A binder to this site on a carrier domain-containing protein from Hymenobacter faced a mixed chemical problem. Lysine and arginine side chains, which are costly to strip of water, lay among aromatic and aliphatic groups that are favorable to bury.

Target sequence: MKTDELQEQVFALVRKQVWHLRQPVLTPATHLTHDLGLDSVERVQLGIRLEYGLRIEIRDTEIGQWDTLADVLACVGRYLPAAAWPATLPLSHRQSA

Starting antibody Fv: VH: EVQLQESGAELMKPGASVKISCKATGYTFTGGEMEWIKQRPGHSLEWIGEIMLKFGITYYNEKVKGKVTFTADASSNTAYMQLSSLTSEDSAVYYCARDELAFAYWGQGTTLTVSS VL: DIELTQSPATLSVTPGDSVSLSCRASQSVYNSLHWYQQKSHESPRLLIKYASEPASGIPSRFSGSGSGTDFTLSINSVETEDFGVYFCQQGAYPPWTFGGGTKLDIK

Predicted complex (target, then binder):
Amino acid sequence: MKTDELQEQVFALVRKQVWHLRQPVLTPATHLTHDLGLDSVERVQLGIRLEYGLRIEIRDTEIGQWDTLADVLACVGRYLPAAAWPATLPLSHRQSA
Amino acid sequence: EVQLQESGAELMKPGASVKISCKATGYTFTGGEMEWIKQRPGHSLEWIGEIMLKFGITYYNEKVKGKVTFTADASSNTAYMQLSSLTSEDSAVYYCARDELAFAYWGQGTTLTVSS
Amino acid sequence: DIELTQSPATLSVTPGDSVSLSCRASQSVYNSLHWYQQKSHESPRLLIKYASEPASGIPSRFSGSGSGTDFTLSINSVETEDFGVYFCQQGAYPPWTFGGGTKLDIK
Repeated sequence: MKTDELQEQVFALVRKQVWHLRQPVLTPATHLTHDLGLDSVERVQLGIRLEYGLRIEIRDTEIGQWDTLADVLACVGRYLPAAAWPATLPLSHRQSA
Repeated sequence: EVQLQESGAELMKPGASVKISCKATGYTFTGGEMEWIKQRPGHSLEWIGEIMLKFGITYYNEKVKGKVTFTADASSNTAYMQLSSLTSEDSAVYYCARDELAFAYWGQGTTLTVSS
Repeated sequence: DIELTQSPATLSVTPGDSVSLSCRASQSVYNSLHWYQQKSHESPRLLIKYASEPASGIPSRFSGSGSGTDFTLSINSVETEDFGVYFCQQGAYPPWTFGGGTKLDIK
């Protein structure tokens, strides 16, 4: 899966989670709390949505550490098959496994 | 294999309420969302809304707000859609579906006929 | 809500013909455009997801292309089992919306 395809799938799932904001503009710099208004419960809900939508299992401790959509993208990228990852993903994300 | 089995056809009078069921097998019921889609004869498909199965949190298309209520029962692996105050415009086939962004799994459809 | 406009509304063809069906979105949906086939008295069947990725078990004669606002479903050498209605659906912005459909009829 190309990096831009992963971003668009994640962003579509985030738009679904925050539907009340009526098509927010999303970038990797978008902050979950400050820009999207997600509290800790809503962050877990987003995590579950991402797990189901991408068919991955994310550790609960990682979900609690997300600040921006870039953090979300880096996290979900560590759980996808290696063939689906772009070659430019930082090695530090894979070492946690 | 994922399978979605809906309840049987319904013939209802105007003003009544009806509850349509969708039983899931081959899938962890509490994982993800159940989607509901309406199709009137000769019309396209209309997304009605969804329920997040784990949390029971619902999202409705604004066009059907007040008409439709989603519930789920994890012990029976079944999602429900209740339609209230039925009119002839509610006569349609109602599908349940799964997968988030592209609907890969569909129930067989429940035909609702509201006769005046 | 994002409007999807499908054309033509009806397409009459002979088995063996190759055809293209169009779907146009009222704003960019990126690659989040999916195609379904619905035969008479059946549930929709997912054919193509994310503009160009075939769903599991879909014959190779079905292909999709496009991005942004303009999308095409192509069927190479139509078979008799392919007659029915084809819908596009966007998954970029809720509420999810469907096109009005293209009916593929035998000529």

All structures and binding outcomes here were computed predictions, with no affinity measurements behind them. H: and L: mark the binder's heavy and light chains, unprefixed residues belong to the target, and numbering is sequential along each chain. Each candidate was compared with the parent sequence, the best design up to that point.

H:Asp99Ile + L:Pro94Glu was predicted to be severely damaging. In the starting design, the CDR-H3 aspartate formed a salt bridge with Arg55, and the CDR-L3 proline rested against Arg15 and Trp19, with a backbone hydrogen bond to the latter. The candidate could not be placed reliably on the target, so its contacts were unknown.

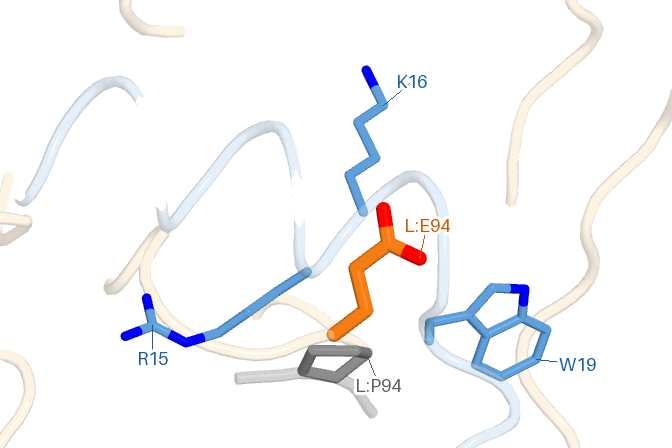
L:Pro94Glu beside Arg15, Lys16 and Trp19, with the old side chain in gray, the new one in orange and target residues in blue. Dashes in these pictures mark polar contacts in a single prediction; the text follows the consensus of the predictions, so the two can differ.

H:Gly32Ser + H:Glu100Ser + L:Tyr93Ser + L:Trp96Leu was predicted to be beneficial and became the parent sequence. H:Ser32 lay against Tyr52, which glycine had only grazed. H:Glu100 had bridged to Lys16 and Arg49 while contacting Leu13, Tyr52 and Gly53, whereas serine made just a backbone hydrogen bond to Lys16. The smaller light-chain residues withdrew from Arg15, Gln23 and Lys16, and H:Tyr27 and H:Arg98 lost their hold on Tyr52. With so much contact surrendered, the gain had no obvious structural explanation.

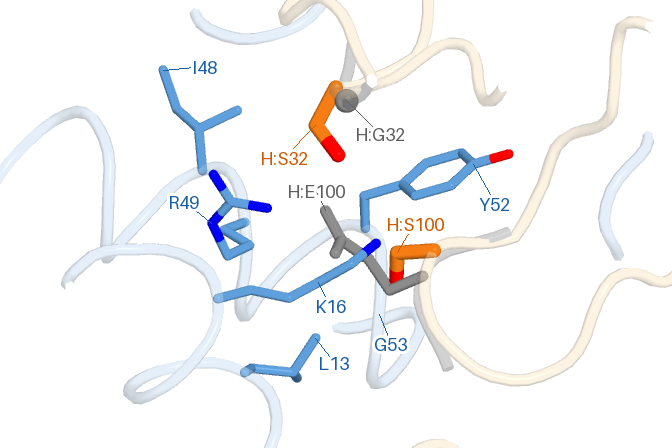
H:Glu100Ser and H:Gly32Ser near Leu13, Lys16, Arg49 and Tyr52, with the old binder laid onto the new pose.

On its own, H:Asp99Phe was predicted to be strongly deleterious. The salt bridge to Arg55 gave way to contact between the phenyl ring and Lys16, suggesting that nonpolar bulk could not replace the charge pair.

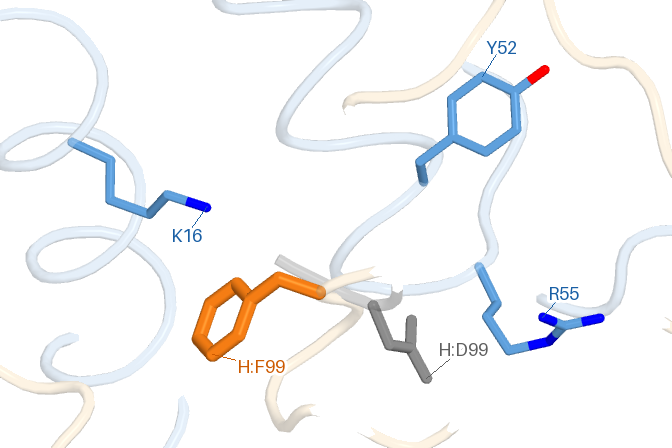
H:Asp99Phe with Lys16, Tyr52 and Arg55.

A severely damaging effect was predicted for H:Tyr27Leu + H:Phe29Tyr + H:Tyr59Leu + L:Pro94Glu. Position H:27 lost Thr88, while H:29 kept Tyr52. H:Leu59 retained Trp19 and reached Lys16, but L:Glu94 gave up the proline's contacts with Arg15 and Trp19, keeping Lys16 and adding a backbone hydrogen bond to Gln23. Framework H:Trp47 also left Trp19, so poorer enclosure of that indole was a plausible cause.

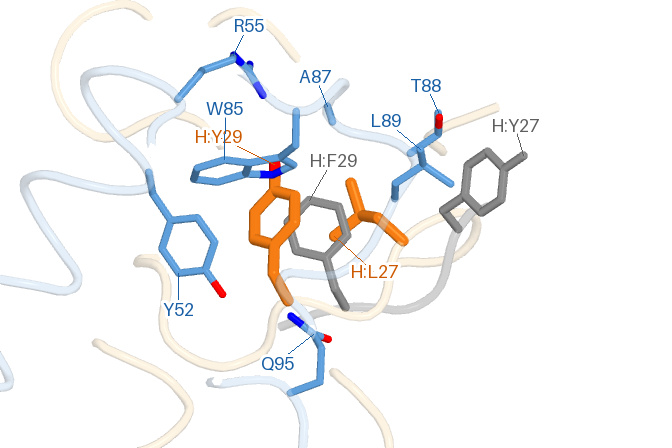
H:Phe29Tyr and H:Tyr27Leu near Tyr52, Ala87, Thr88 and Leu89.

H:Ile57Asn, in CDR-H2, was predicted to be advantageous and was carried forward. Isoleucine had pressed against Gln45, which asparagine scarcely reached. Nearby, H:Met52 gained Ile48 and Arg49, and H:Glu33 exchanged close packing with Arg49 for a salt bridge to Lys16. A polar side chain may have suited the neighborhood of a glutamine better, or allowed adjacent residues to settle.

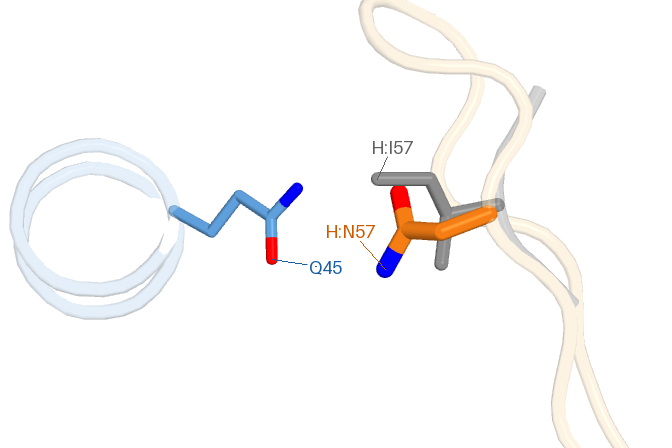
H:Ile57Asn beside Gln45.

The pair H:Gly31Asn + L:Ala92Tyr was predicted to be neutral and was not retained. H:Asn31, like glycine, only skimmed Ile48 and Tyr52. L:Tyr92 kept the backbone hydrogen bond to Arg15 and added side-chain hydrogen bonding and packing there, yet these brought no evident benefit.

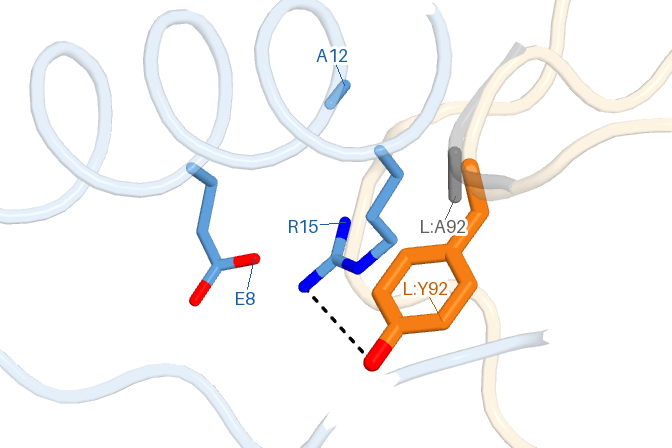
L:Ala92Tyr with Glu8, Ala12 and Arg15.

The candidate H:Ser32Asn + H:Glu50Leu + H:Tyr59Val + H:Tyr105Arg was predicted to be highly deleterious. H:Leu50 still touched Lys16 but could not reproduce the glutamate's salt bridges to Lys16 and Arg49. The tyrosines' hydrogen bonds to the target backbone disappeared, from H:59 to Gln17 and from H:105 to Ala87. In addition, H:32 left Tyr52 and H:Trp47 left Trp19. Covering a lysine while removing a countercharge was probably costly, although that effect was not isolated.

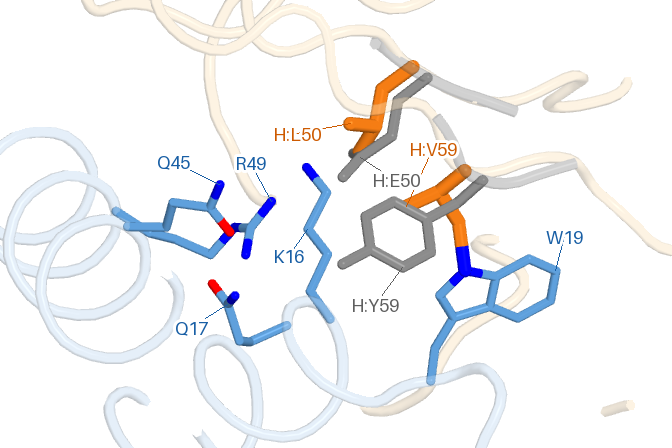
H:Tyr59Val and H:Glu50Leu among Lys16, Gln17, Trp19 and Arg49.

H:Thr28Ser was predicted to be tolerated, leaving the parent sequence unchanged. Glancing contacts with Leu89 and Gln95 became an equally faint one with Leu91, consistent with a peripheral position. A new backbone hydrogen bond from H:Thr30 to Tyr52 made no apparent difference.

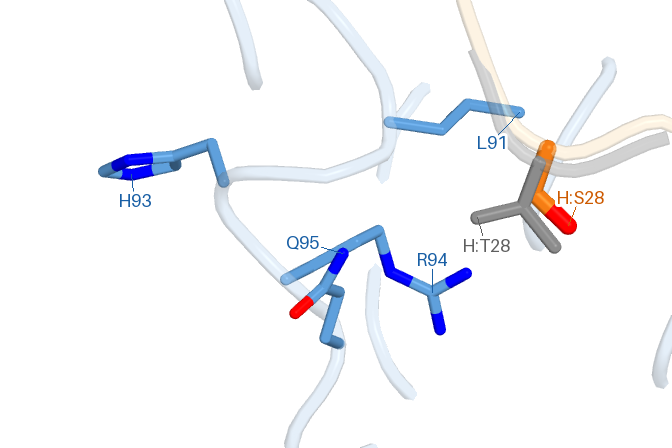
H:Thr28Ser near Leu91, His93, Arg94 and Gln95.

For H:Met52Ile, the predicted effect was damaging. Methionine had stretched across Gln45, Ile48 and Arg49, whereas isoleucine merely brushed Arg49, and the hydrogen bond from H:Tyr59 to Gln17 was lost. The shorter, branched side chain apparently lacked the reach and flexibility to follow this helix.

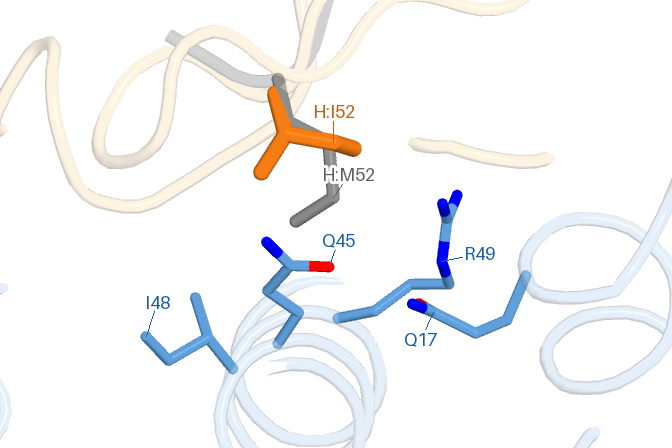
H:Met52Ile with Gln17, Gln45, Ile48 and Arg49.

H:Tyr27Trp was predicted to be neutral, and tyrosine stayed. The larger ring rested on Pro90, where tyrosine had made only marginal contact with Tyr52 and Leu89. This edge of the interface seemed to accommodate either aromatic residue.

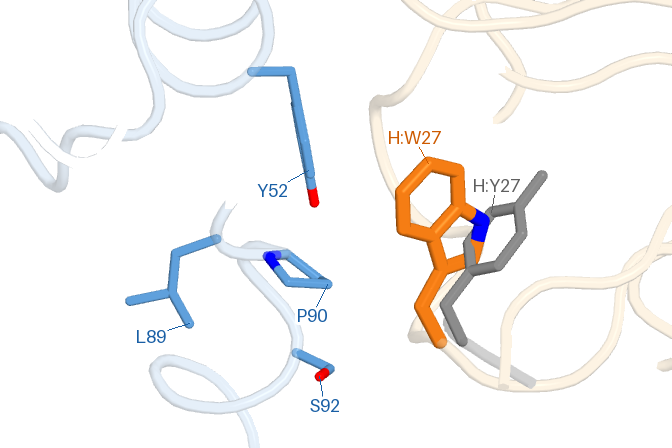
H:Tyr27Trp near Tyr52, Leu89 and Pro90.

In CDR-L1, L:Tyr30Glu + L:Asn31Thr was predicted to be tolerated but was not adopted. Glutamate kept the tyrosine's contact with Glu8 at the price of bringing like charges together. Threonine formed backbone and side-chain hydrogen bonds to Glu8, where asparagine had only grazed Glu5. Repulsion and hydrogen bonding may have cancelled.

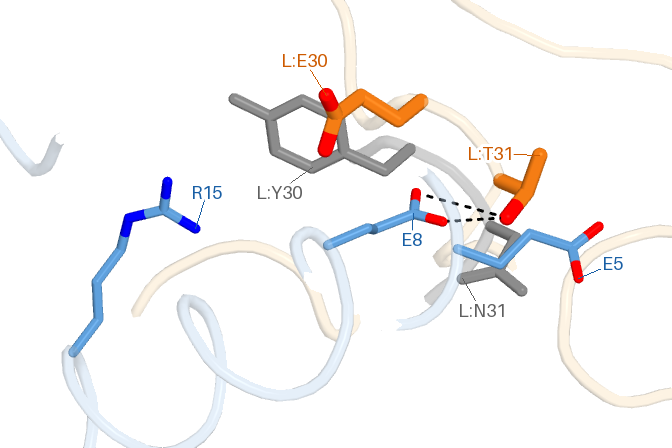
L:Tyr30Glu and L:Asn31Thr with Glu5, Glu8 and Arg15.

Together, H:Gly26Ser + H:Asn57Phe + H:Tyr59Trp + L:Ser93Asp were predicted to be severely damaging. H:Trp59 stayed against Trp19 but lacked the tyrosine's hydrogen bond to Gln17, H:Phe57 returned a nonpolar group to Gln45, and H:Glu33 lost its bridge to Lys16. Contacts at H:26 and L:93 remained negligible, which pointed tentatively to the CDR-H2 substitutions.

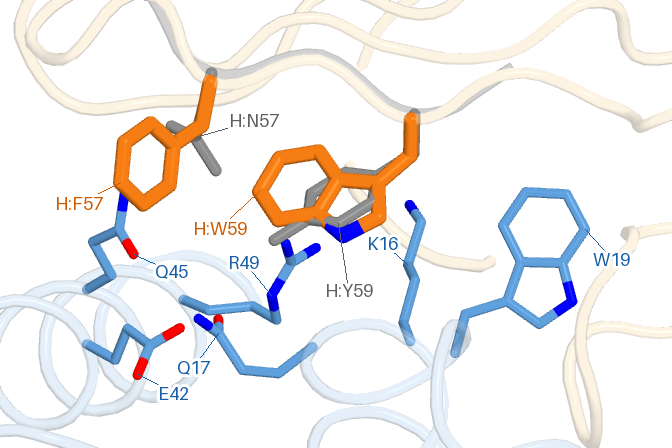
H:Tyr59Trp and H:Asn57Phe near Lys16, Gln17, Trp19 and Gln45.

H:Phe55Ser + H:Asp99Arg was predicted to be strongly deleterious. It removed a ring that had covered Val41, Val44, Gln45 and Ile48, and reversed the charge of the residue paired with Arg55. Either change could have been responsible, and no dependable model of the complex emerged to distinguish them.

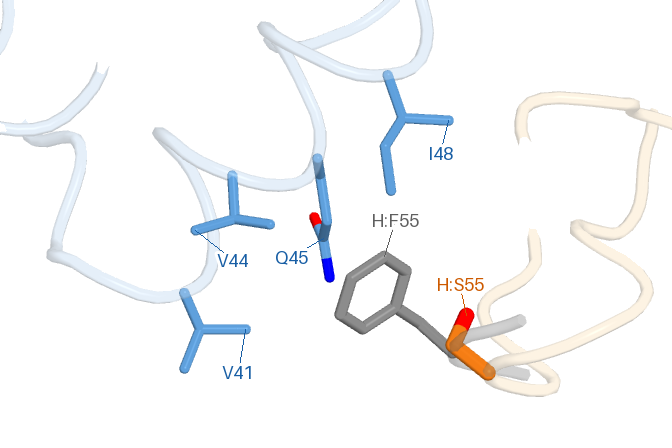
H:Phe55Ser beside Val41, Val44, Gln45 and Ile48, with the candidate laid onto the earlier design's pose.

A beneficial effect was predicted for L:Asn31Thr + L:Ser32Ile, which became the parent sequence. L:Ser32 had made no persistent contact, but isoleucine lay against Glu8 and Gln9, presumably along their methylene groups. L:Thr31 only skimmed Glu8 this time, making isoleucine the likelier contributor, though it was not tested alone. The gain came despite looser packing at H:Glu50 and the withdrawal of H:Met52 from Ile48 and Arg49.

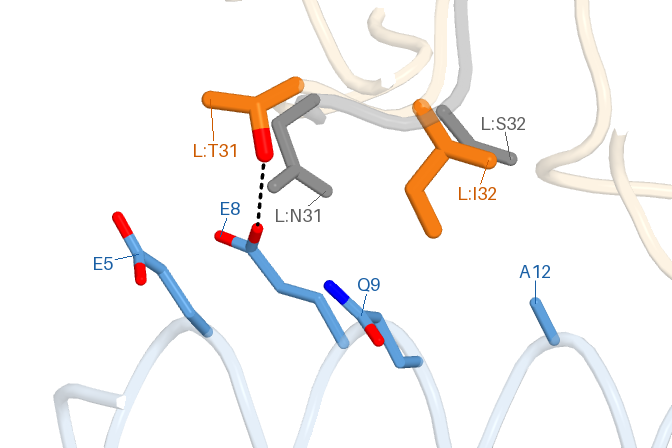
L:Ser32Ile and L:Asn31Thr with Glu5, Glu8, Gln9 and Ala12.

H:Glu33Gly + H:Leu101His was predicted to be highly damaging. Glycine abolished salt bridges to Lys16 and Arg49. In CDR-H3, leucine had covered Ala12, Leu13 and Lys16, of which the more polar histidine retained only Leu13. H:Met52 also left Gln45. Charge pairing and nonpolar fit thus appeared to suffer together.

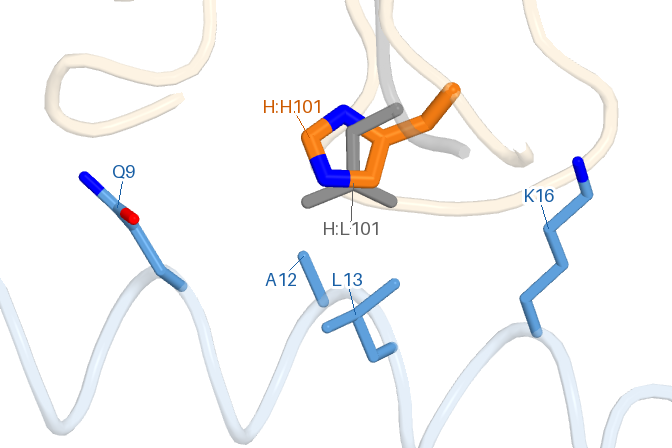
H:Leu101His among Gln9, Ala12, Leu13 and Lys16.

The combination H:Tyr27Ile + H:Asn57Leu + H:Leu101Tyr + L:Ile32Asn was predicted to be strongly deleterious. In this parent sequence H:Tyr27 lay along the loop from Ala87 to Pro90, which isoleucine abandoned. H:Leu57 met Gln45, and L:Asn32 lost Glu8 and Gln9. H:Tyr101 kept Leu13 but traded Ala12 and Lys16 for hydrogen bonds to the backbone of Gly53 and Leu54. Those bonds evidently did not offset the other changes.

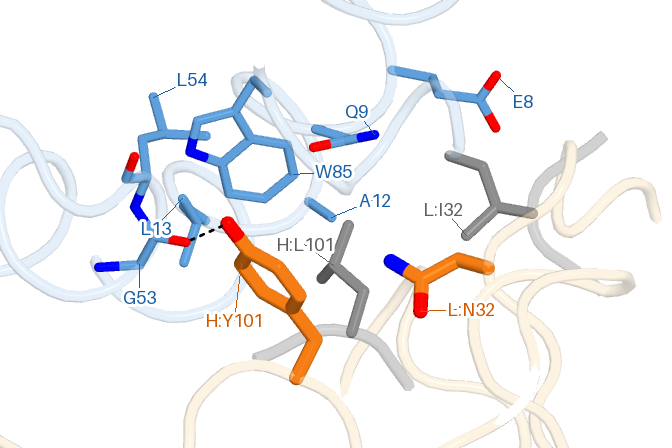
H:Leu101Tyr and L:Ile32Asn near Glu8, Gln9, Leu13, Gly53 and Leu54.

H:Tyr27Val + H:Gly31Ser + H:Ser32Tyr + H:Asn57Ile was predicted to be damaging. H:Val27 and H:Ser31 made no lasting contact, H:Tyr32 kept Tyr52, and H:Ile57 again pressed against Gln45. Elsewhere, H:Tyr59 lost its bond to Gln17 and L:Ile32 left Gln9. Releasing the Ala87 to Pro90 loop and undoing the earlier gain at H:57 were both plausible causes.

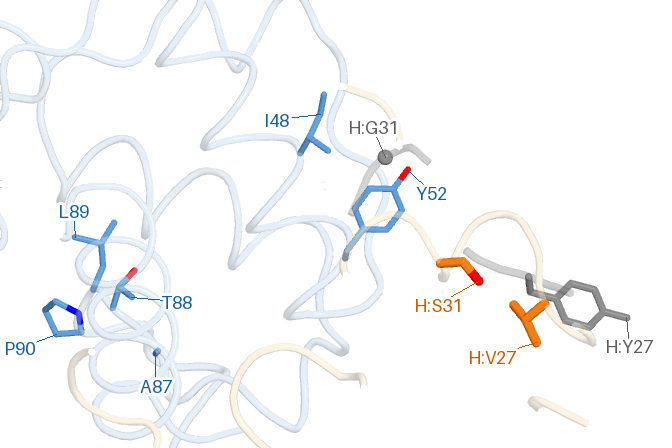
H:Tyr27Val and H:Gly31Ser with Ile48, Tyr52 and residues Ala87 to Pro90.

The single substitution H:Glu33Tyr was predicted to be deleterious. Tyrosine lay against Arg49 and hydrogen-bonded to it, but the salt bridges to Lys16 and Arg49 were gone. Renewed contacts of H:Met52 with Ile48 and H:Arg98 with Tyr52 did not compensate, implying that the negative charge itself mattered.

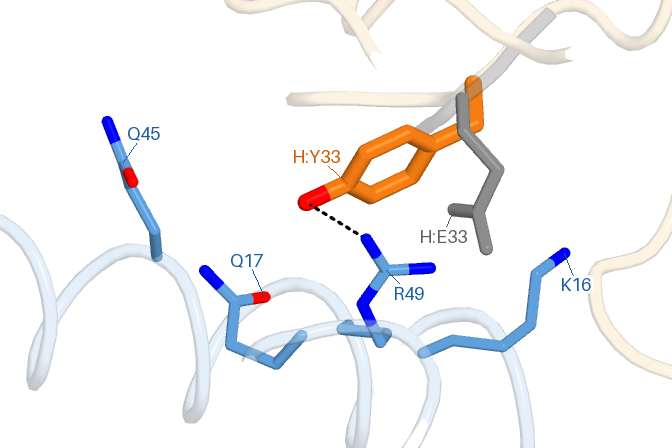
H:Glu33Tyr with Lys16, Gln17, Gln45 and Arg49.

The best design overall carried H:Gly32Ser + H:Ile57Asn + H:Glu100Ser + L:Asn31Thr + L:Ser32Ile + L:Tyr93Ser + L:Trp96Leu. This set was predicted to be strongly advantageous relative to the start, and its interface was modelled with confidence.

Final sequence: VH: EVQLQESGAELMKPGASVKISCKATGYTFTGSEMEWIKQRPGHSLEWIGEIMLKFGNTYYNEKVKGKVTFTADASSNTAYMQLSSLTSEDSAVYYCARDSLAFAYWGQGTTLTVSS VL: DIELTQSPATLSVTPGDSVSLSCRASQSVYTILHWYQQKSHESPRLLIKYASEPASGIPSRFSGSGSGTDFTLSINSVETEDFGVYFCQQGASPPLTFGGGTKLDIK

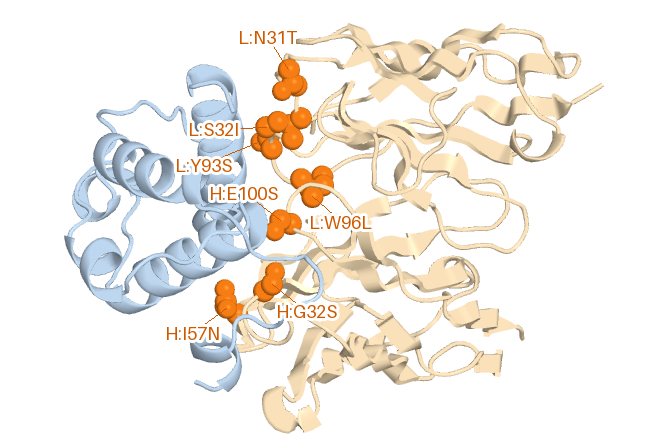
The whole final complex, with the target in pale blue, the binder in pale orange and side chains that differ from the start as orange spheres.

The predictions favored a binder that met the target's basic residues with carboxylates: H:Glu33 and H:Glu50 for Lys16 and Arg49, H:Glu35 for Lys16, and H:Asp99 for Arg55. Single substitutions supported this at H:33 and H:99, whereas the acid at H:100 was dispensable.

Around those charges, the favored design placed flexible H:Met52 and aromatic H:Phe55 on the Gln45 helix, aliphatic H:Leu101 and L:Ile32 along the helix from Glu8 to Lys16, and an aromatic H:27 on the loop near Pro90. H:Trp47, H:Tyr59 and L:Pro94 enclosed Trp19, with the tyrosine also bonding to the Gln17 backbone. Small polar residues suited H:57 and, less certainly, H:32 and H:100. Most of these preferences rested on grouped substitutions or modelled contacts alone.

The predictions argued against removing the acids at H:33 or H:99, placing a short, branched side chain at H:52, returning hydrophobic bulk to H:57 and, more tentatively, uncovering Trp19. Added contact alone was no reliable sign of better predicted binding.